# A minibinder against Aquifex aeolicus ThyX

The surface covered by the binder was a largely nonpolar patch of strands and loops, bordered by helices and edged with charged side chains. It belonged to the ThyX domain of the flavin-dependent thymidylate synthase from Aquifex aeolicus. All structures and outcomes here came from computed predictions of the interface, with no affinity measured.

Target sequence: AVKERIKEAFPTTYGVIQRRGEIEDEELYSLPYTKDKAYVKEKIETSSGWIGLVDKLELETDMDFYTFVVECPLFVARQWMRHRFGSYNEVSKRYVGKEFLEFYLPKYIRKQAEKNKQASVDEPISESEVFIKKIENLISKSVKLYEEIIEKGGAKELARGVLPQFMKTRFYWTVPRISLDNFITLRTHEGAQKEIREFAEAIKEMVGYRGTDKKNVI

Starting binder, 89 residues: GAKDKKAIRKSVKELAKAAKNGDRDKLVELMEQLDDLGFDDPAQQAVVFFIMAVGAKKGKSVDEIADLVMEVLENGSDKEFDALAEAMQ

A model of the two together, with the target as the first chain:
């Protein structure tokens, strides 16, 4: 009875507990890499991917928690996963089907900021169209090499090293409110990279913001 | 180690108290201490956050919440459902 109440109320949390409670799933926190997004309750698209709200517990405490599923470029995920005190369950790093090889292709190349060398101005360089075409060609060649290595019996874990950071990944993120608010604080800052800032704004839209103007250290 | 368990239990009790008091600066400090002590298993983190949120809302004492959390940390999956059920009472 209690197990069924938990399963109905918090299916993602139940899935995590079920796997640790001697259930059929063999991979803790690994979920199938899939294009089927039907199980997300609320989804917001960004320029580089999307984020979906999967589950939440809101009791108006700092330990409220949220589970999101995120699809974003690898270079965005690298920045994201530096945030402490939250759990990440990345979709299997092993290739499971070519349909999951998706890539972010920016529409233009943003100018480097003059005063903040780690930031950009949302204005294209004049060579944007040329570089976007070159990036698209690089992606195509990288995928062909990846497939050729695998076809010739090469290990998938090594072959994936030729795929560029524009490749999209997917992960589940379970995070308490206080850590979520710190993520929003840091990543909505104008110095944050545009792609990850868009995700922070999307989260703020879906579940609000209860933080302060000043970043808490986590 | 046994020393690590005692330190973790103390930190968990302080975390539960800070959560009930709404002391965000203390919550951040304690969360970092727990992470540094090796509390980094994502499944256990999710269950602990659930127990703390529900336990606080249901009026559980700091000691009751800490006992439930430590049972999850010490016994893993064997006790995760029991701890969740108790927090939901």
């Amino acid at each position: 009875a209690v197990k069924e109440r938990i399963k109905e109320a918090f299916p993602t949390t139940y899935g995590v507990i079920q796997r640790r409670g001697e259930i059929e799933d063999e991979e803790l926190y690994s979920l199938p890499y899939t294009k089927d997004k039907a199980y997300v309750k609320e989804k917001i698209e960004t320029s580089s991917g999307w984020i979906g709200l999967v589950d939440k517990l809101e009791l108006e405490t700092d330990m409220d928690f949220y589970t999101f599923v995120v699809e974003c470029p690898l270079f965005v995920a690298r920045q994201w996963m530096r945030h402490r005190f939250g759990s990440y369950n990345e979709v299997s790093k092993r290739y499971v089907g070519k349909e999951f090889l998706e890539f972010y292709l920016p529409k233009y190349i943003r100018k480097q900021a003059e005063k903040n060398k780690q930031a950009s101005v949302d204005e294209p360089i004049s060579e944007s169209e040329v570089f976007i075409k070159k990036i698209e060609n690089l992606i195509s060649k990288s995928v062909k090499l990846y497939e050729e290595i695998i076809e010739k019996g090469g290990a998938k874990e090594l072959a994936r090293g030729v795929l560029p950071q524009f490749m999209k990944t997917r992960f589940y993120w379970t995070v308490p409110r206080i850590s979520l608010d710190n993520f929003i604080t840091l990543r909505t800052h104008e110095g944050a990279q545009k792609e990850i800032r868009e995700f922070a704004e999307a989260i703020k839209e879906m579940v609000g913001y209860r933080g302060t103007d000043k970043k808490n250290v986590i | 180690g046994a020393k690590d368990k005692k330190a973790i239990r103390k930190s968990v009790k302080e975390l539960a108290k800070a959560a009930k008091n709404g002391d965000r600066d203390k919550l951040v400090e304690l969360m970092e201490q727990l992470d540094d002590l090796g509390f980094d298993d994502p499944a256990q983190q999710a269950v602990v956050f659930f127990i703390m949120a529900v336990g606080a809302k249901k009026g559980k004492s700091v000691d009751e919440i800490a006992d439930l959390v430590m049972e999850v940390l010490e016994n893993g999956s064997d006790k995760e459902f029991d701890a969740l059920a108790e927090a939901m009472q």

In the starting model, binder helix 3 crossed the middle of the patch, helix 2 lay along target Phe85 and Ile178, and helix 5 met the target's N-terminal helices. A script chose the substitutions, building each mutant on the incumbent, the best design up to that point.

## The rim of the interface

For p.Glu32Trp + p.Asp36Tyr + p.Phe81Met, the model expected binding to fall. On binder helix 2, Trp32 added packing against target Arg84 and Phe85, but neutral Tyr36 gave up the aspartate's salt bridge to Arg84. On helix 5, Met81 retained target Lys3, Tyr14 and Gln18 while losing Ile17. The lost charge pair and aromatic ring may together have outweighed the tryptophan's gains. The starting design remained the incumbent.

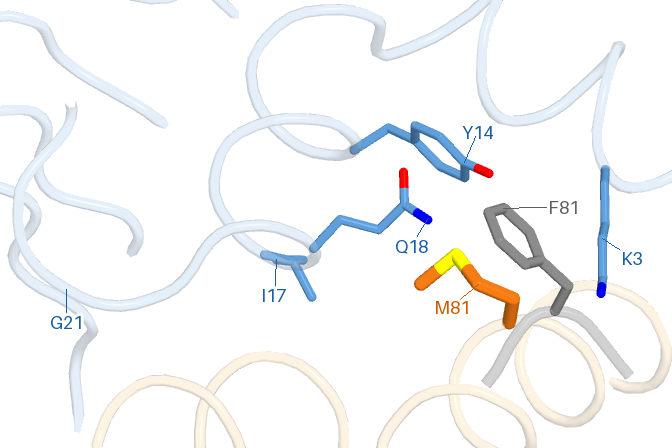
Binder p.Phe81Met near target Lys3, Tyr14, Ile17 and Gln18, with the old side chain gray, the new one orange and target residues blue. Each close-up shows one of several predicted models, with close polar atoms joined by dashes; the text follows the consensus of the predictions, so the two can differ.

The predicted change in binding for p.Asp25Lys + p.Gly76Gln was a decrease. Binder Asp25, on helix 2, had only grazed target Asn216, and loop residue Gly76 had no lasting partner. The mutant could not be placed reliably, so contacts did not explain the result, and it was dropped.

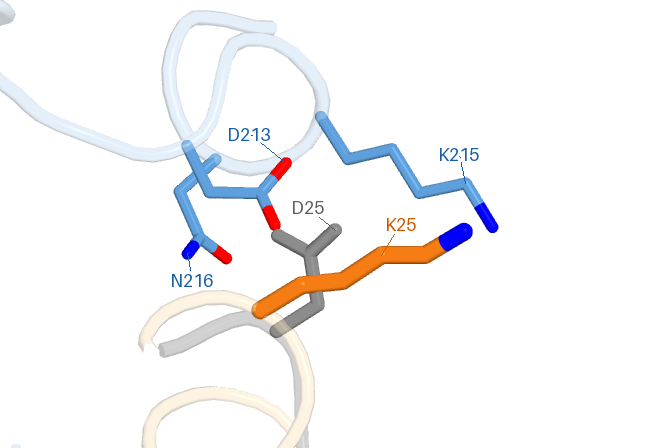
Binder p.Asp25Lys beside target Asp213, Lys215 and Asn216.

Judged against the incumbent, p.Lys57Trp + p.Gly76Trp + p.Leu84Tyr conferred greatly diminished predicted binding. Binder Lys57, on helix 3, had hydrogen-bonded to the backbone of target Leu59, while Leu84, on helix 5, had rested against target Ile6 and Ile17. Bulky rings there and in place of the flexible loop glycine may have been hard to accommodate, although the pose was too uncertain to tell. None was kept.

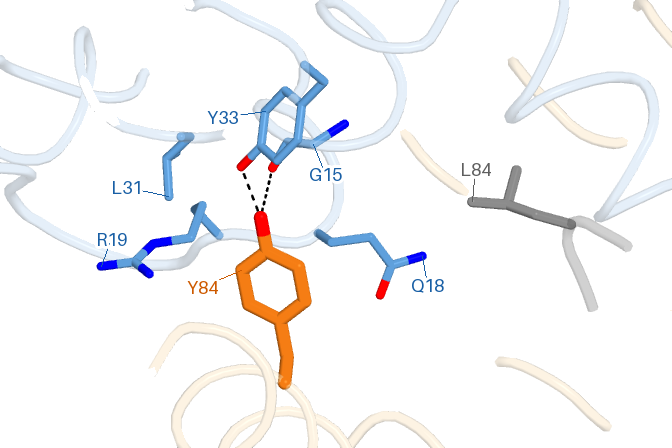
Binder p.Leu84Tyr with target Gln18, Arg19, Leu31 and Tyr33, the old binder superimposed on the new pose.

## The acidic patch at target Asp62 and Asp181

Given p.Lys5Glu + p.Gly22Lys + p.Arg24Asp, the binder was expected to bind worse. Binder Lys5, on helix 1, had no stable contact, and loop residue Gly22 merely brushed target Asp62. Arg24 on binder helix 2, however, had formed salt bridges with target Asp62 and Asp181 and a hydrogen bond to the Arg210 backbone. An aspartate facing those acids would plausibly be repelled. No dependable pose emerged, and the incumbent stood.

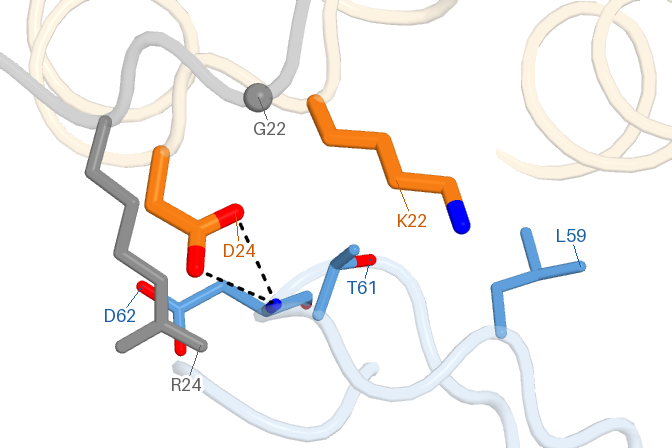
Binder p.Gly22Lys + p.Arg24Asp with target Leu59, Thr61 and Asp62, the old binder superimposed on the new pose.

For p.Arg24Asp + p.Val54Met + p.Lys57Gln, modelled binding fell. The same charge reversal came with different companions on binder helix 3, where Val54 had lightly touched target Leu57 and Leu59, and Lys57 had engaged Leu59. The new placement was unresolved and the mutant was set aside. The repeat cast suspicion on losing Arg24 without isolating it.

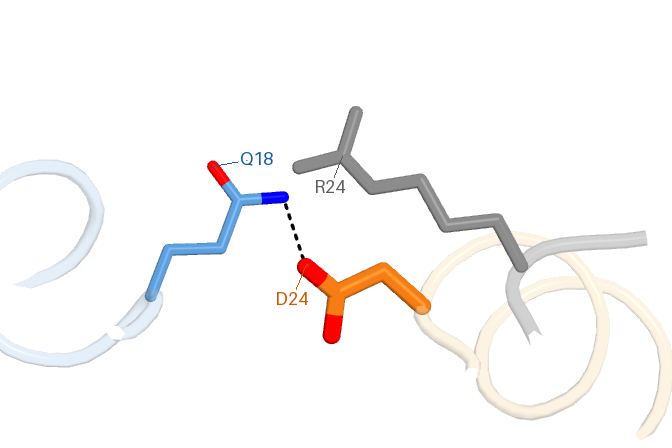
Binder p.Arg24Asp with target Gln18, the old binder superimposed on the new pose.

The computed effect of p.Arg24Asn + p.Val28Thr was a large decrease in binding. Neutral asparagine could not replace the arginine's salt bridges. Threonine put a hydroxyl where binder Val28 had met target Ile178, Asn216, Val217 and Ile218, a mostly nonpolar group. Helix 2 may thus have lost both charge pairing and hydrophobic fit, though no trustworthy pose confirmed this. Both substitutions were discarded.

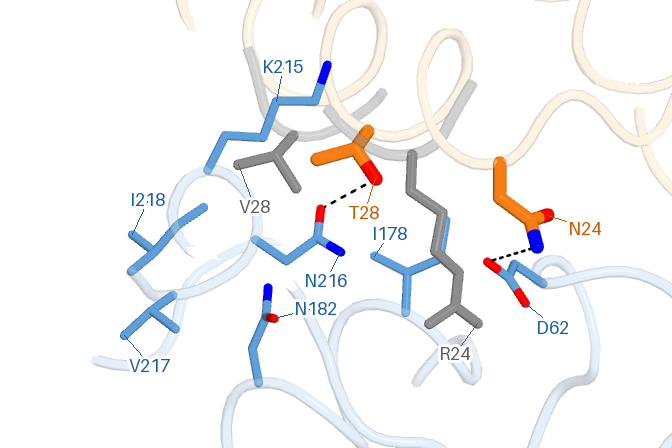
Binder p.Arg24Asn + p.Val28Thr near target Asp62, Ile178, Val217 and Ile218.

## The central strands and target Phe85

Compared with the incumbent, p.Gln45His + p.Phe49Tyr + p.Lys57Leu gave weaker predicted binding. On binder helix 3, Gln45 had skimmed target Phe85, Gly86 and Ser87, while Phe49 had sat among target Met63, Phe85 and Pro176. Burying a tyrosine hydroxyl there could have been costly, and a leucine side chain could not donate the lysine's hydrogen bond. Without a reliable pose these remained inferences, and the incumbent stayed.

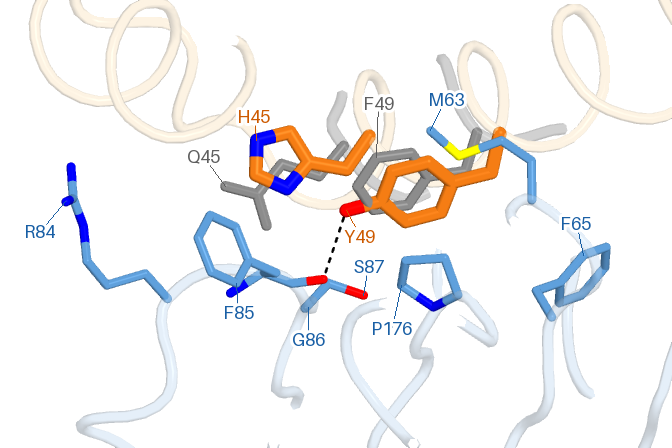
Binder p.Gln45His + p.Phe49Tyr near target Met63, Phe85, Ser87 and Pro176.

With p.Met31Tyr + p.Pro42Met, the binder was predicted to bind worse. Met31 on binder helix 2 had fitted against target Phe85 and Ile178, and Pro42 had touched target Ser87 from the start of helix 3. A rigid ring may have fitted less well than flexible methionine, or the proline may have helped to start its helix. The complex was too uncertain to decide, and neither substitution was retained.

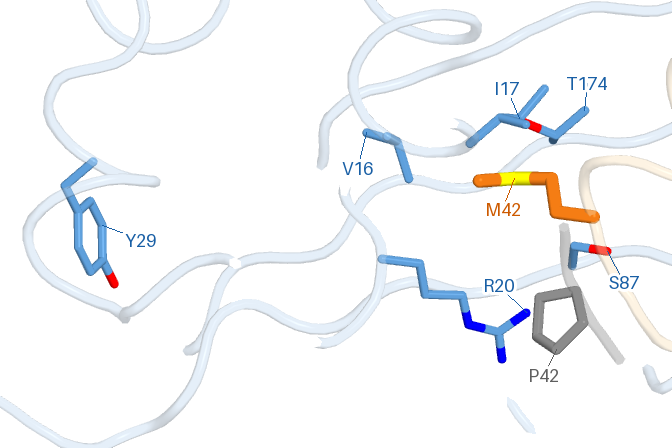
Binder p.Pro42Met near target Val16, Arg20, Ser87 and Thr174.

For p.Val28Trp + p.Ala46His, the model expected binding to rise sharply. Binder Trp28 kept target Ile178 and Asn216, exchanging Val217 and Ile218 for Phe85, Ser179 and Asn182. On binder helix 3, Ala46 had scarcely reached target Thr174, whereas His46 packed against Thr13, Val16, Phe65 and Thr174 and hydrogen-bonded to Thr13. Both larger side chains appeared to fill unused space, though their contributions could not be separated. This mutant became the incumbent.

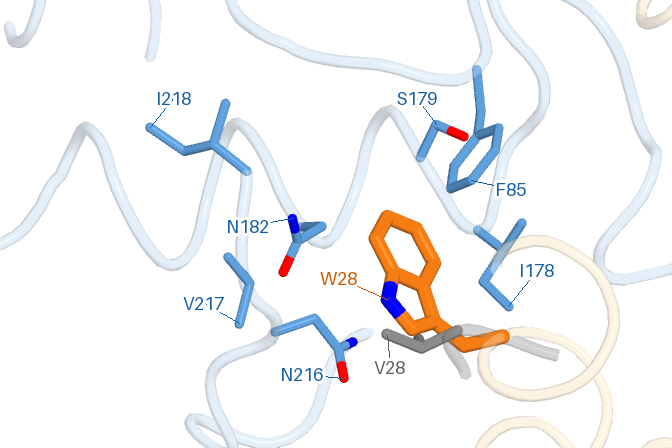
Binder p.Val28Trp among target Phe85, Ile178, Ser179 and Asn182.

The predicted change for p.Ala43Asn + p.Phe49Leu was probably a decrease in binding. On binder helix 3, Asn43 stayed against target Arg20 and gained a hydrogen bond to Ser87, but the smaller Leu49 lost target Phe65 and Pro176. The salt bridge from binder Glu32 to target Arg84 also disappeared. Thinner central packing may have cost more than the hydrogen bond supplied, and the pair was not carried forward.

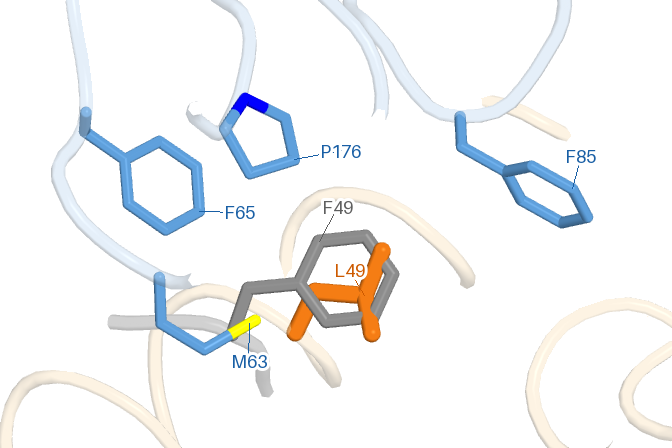
Binder p.Phe49Leu among target Met63, Phe65, Phe85 and Pro176.

Judged against the incumbent, p.Ala19Met + p.His46Ile conferred improved predicted binding. Met19 reached from binder helix 1 to target Met63, where alanine had made no lasting contact. Binder Ile46 surrendered the hydrogen bond to target Thr13 and settled against Phe65, Gly86, Ser87 and Pro176. That bond therefore seemed dispensable, and nonpolar packing at either position could have accounted for the gain. Both substitutions entered the incumbent.

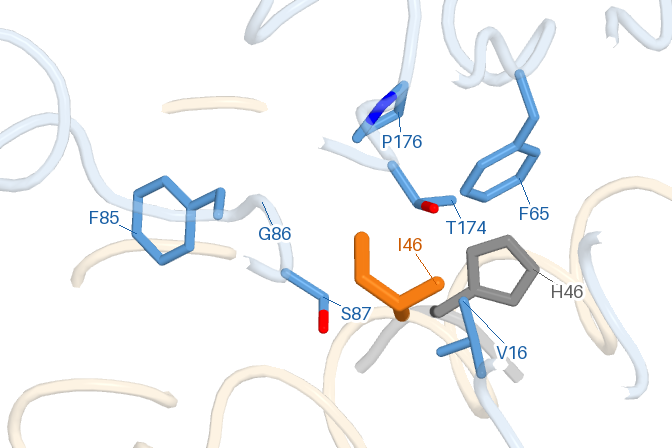
Binder p.His46Ile near target Phe65, Gly86, Ser87 and Pro176.

## The flanks of the central patch

Given p.Asp35Glu + p.Ala43Trp + p.Lys57Val, the binder was expected to bind about as well as before. Glu35 on binder helix 2 preserved the salt bridge to target Arg84. Binder Trp43 left target Arg20 for Thr13, Ile17 and Thr174, and binder Val57 met target Thr61 instead of Leu59. Meanwhile, binder Leu27 and Met31 lost target Met63. Gains and losses may have cancelled, and the incumbent was unchanged.

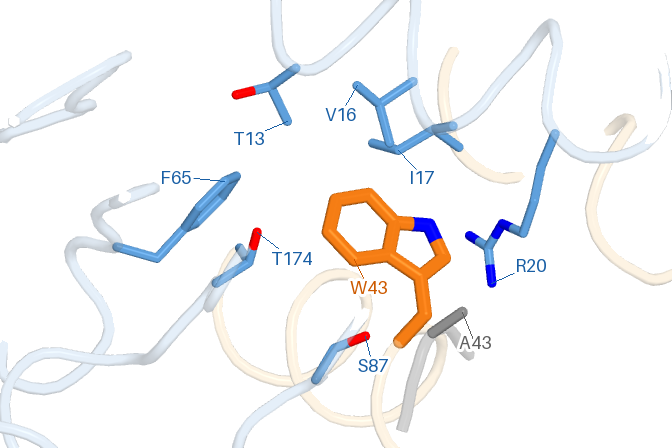
Binder p.Ala43Trp near target Thr13, Ile17, Arg20 and Thr174.

For p.Trp28Lys + p.Glu32Val, the model expected binding to hold roughly level. Binder Lys28 kept target Ile178 but turned toward the C-terminal tail, forming a salt bridge with Asp213 and a hydrogen bond to the Lys215 backbone. Binder Val32 retained target Phe85 without the glutamate's bridge to Arg84. New polar contacts apparently offset the losses, suggesting that tryptophan was not the only workable choice. The incumbent kept Trp28 and Glu32.

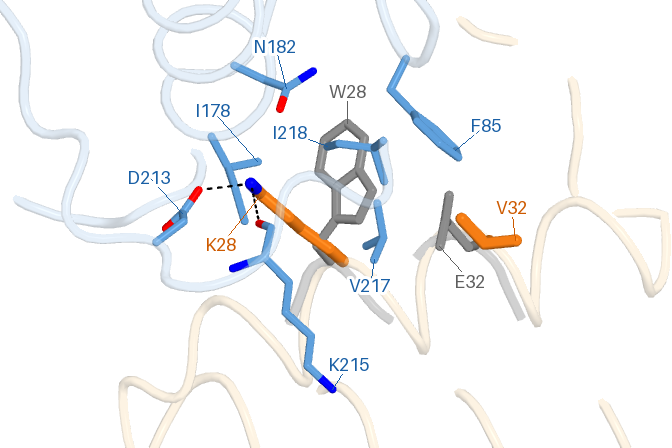
Binder p.Trp28Lys + p.Glu32Val near target Phe85, Ile178, Asp213 and Lys215.

The computed change in binding for p.Ala43Asn + p.Phe50Met + p.Asp78Lys was a slight increase. Binder Asn43 again hydrogen-bonded to target Ser87, now with binder Phe49 intact. Met50 on helix 3 kept target Thr13 and Phe65 but lost Phe10 and Leu57, while binder Phe49 gained target Phe65. Position 78 on binder helix 5 had no persistent contact before or after. The hydrogen bond may have helped, but Asn43 had also appeared in a probable loss and earned no separate credit. All three substitutions were kept.

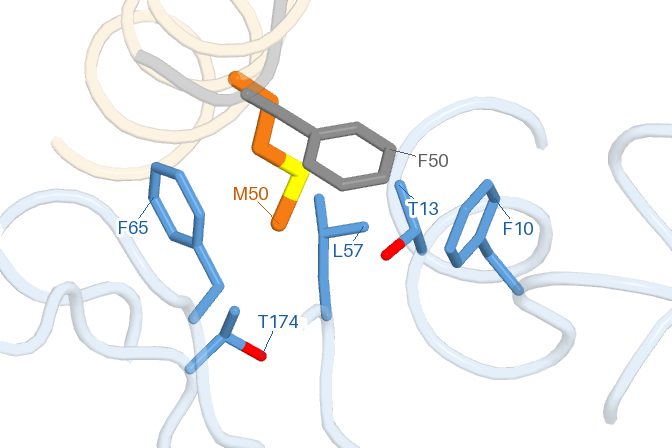
Binder p.Phe50Met among target Phe10, Thr13, Leu57 and Phe65.

## The whole interface

That last mutant ranked best overall, with predicted binding far better than the start and a confidently modelled interface. Relative to the start, it carried p.Ala19Met + p.Val28Trp + p.Ala43Asn + p.Ala46Ile + p.Phe50Met + p.Asp78Lys.

Final binder: GAKDKKAIRKSVKELAKAMKNGDRDKLWELMEQLDDLGFDDPNQQIVVFMIMAVGAKKGKSVDEIADLVMEVLENGSKKEFDALAEAMQ

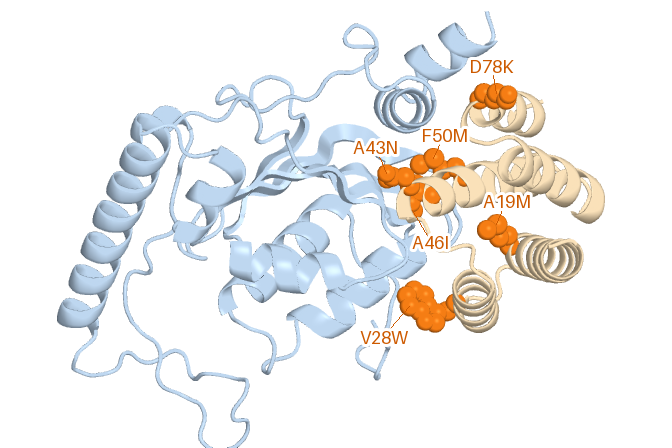
The final complex, with the target pale blue, the binder pale orange and side chains that differ from the start as orange spheres.

The predictions favored a well-filled nonpolar centre: binder Ile46, Phe49 and methionine or phenylalanine at 50 against target Phe65, with binder Met19 reaching target Met63. Over target Ile178, they favored binder Met31 and a long side chain at 28, either tryptophan or, about equally in one combination, lysine. Binder Phe81 and Leu84 covered the target's N-terminal helices.

Around that centre, the preferred models paired binder Arg24 with target Asp62 and Asp181, binder Glu32 with target Arg84, binder Asp41 and Glu80 with target Arg20, and binder Asn43 with target Ser87. Substitutions always came in groups, so single-position advice remained tentative. The clearest thing to avoid was replacing binder Arg24 with an acidic or short neutral residue, followed by exchanging Phe49 for tyrosine or leucine, or placing bulky aromatics at 57, 76 and 84 together.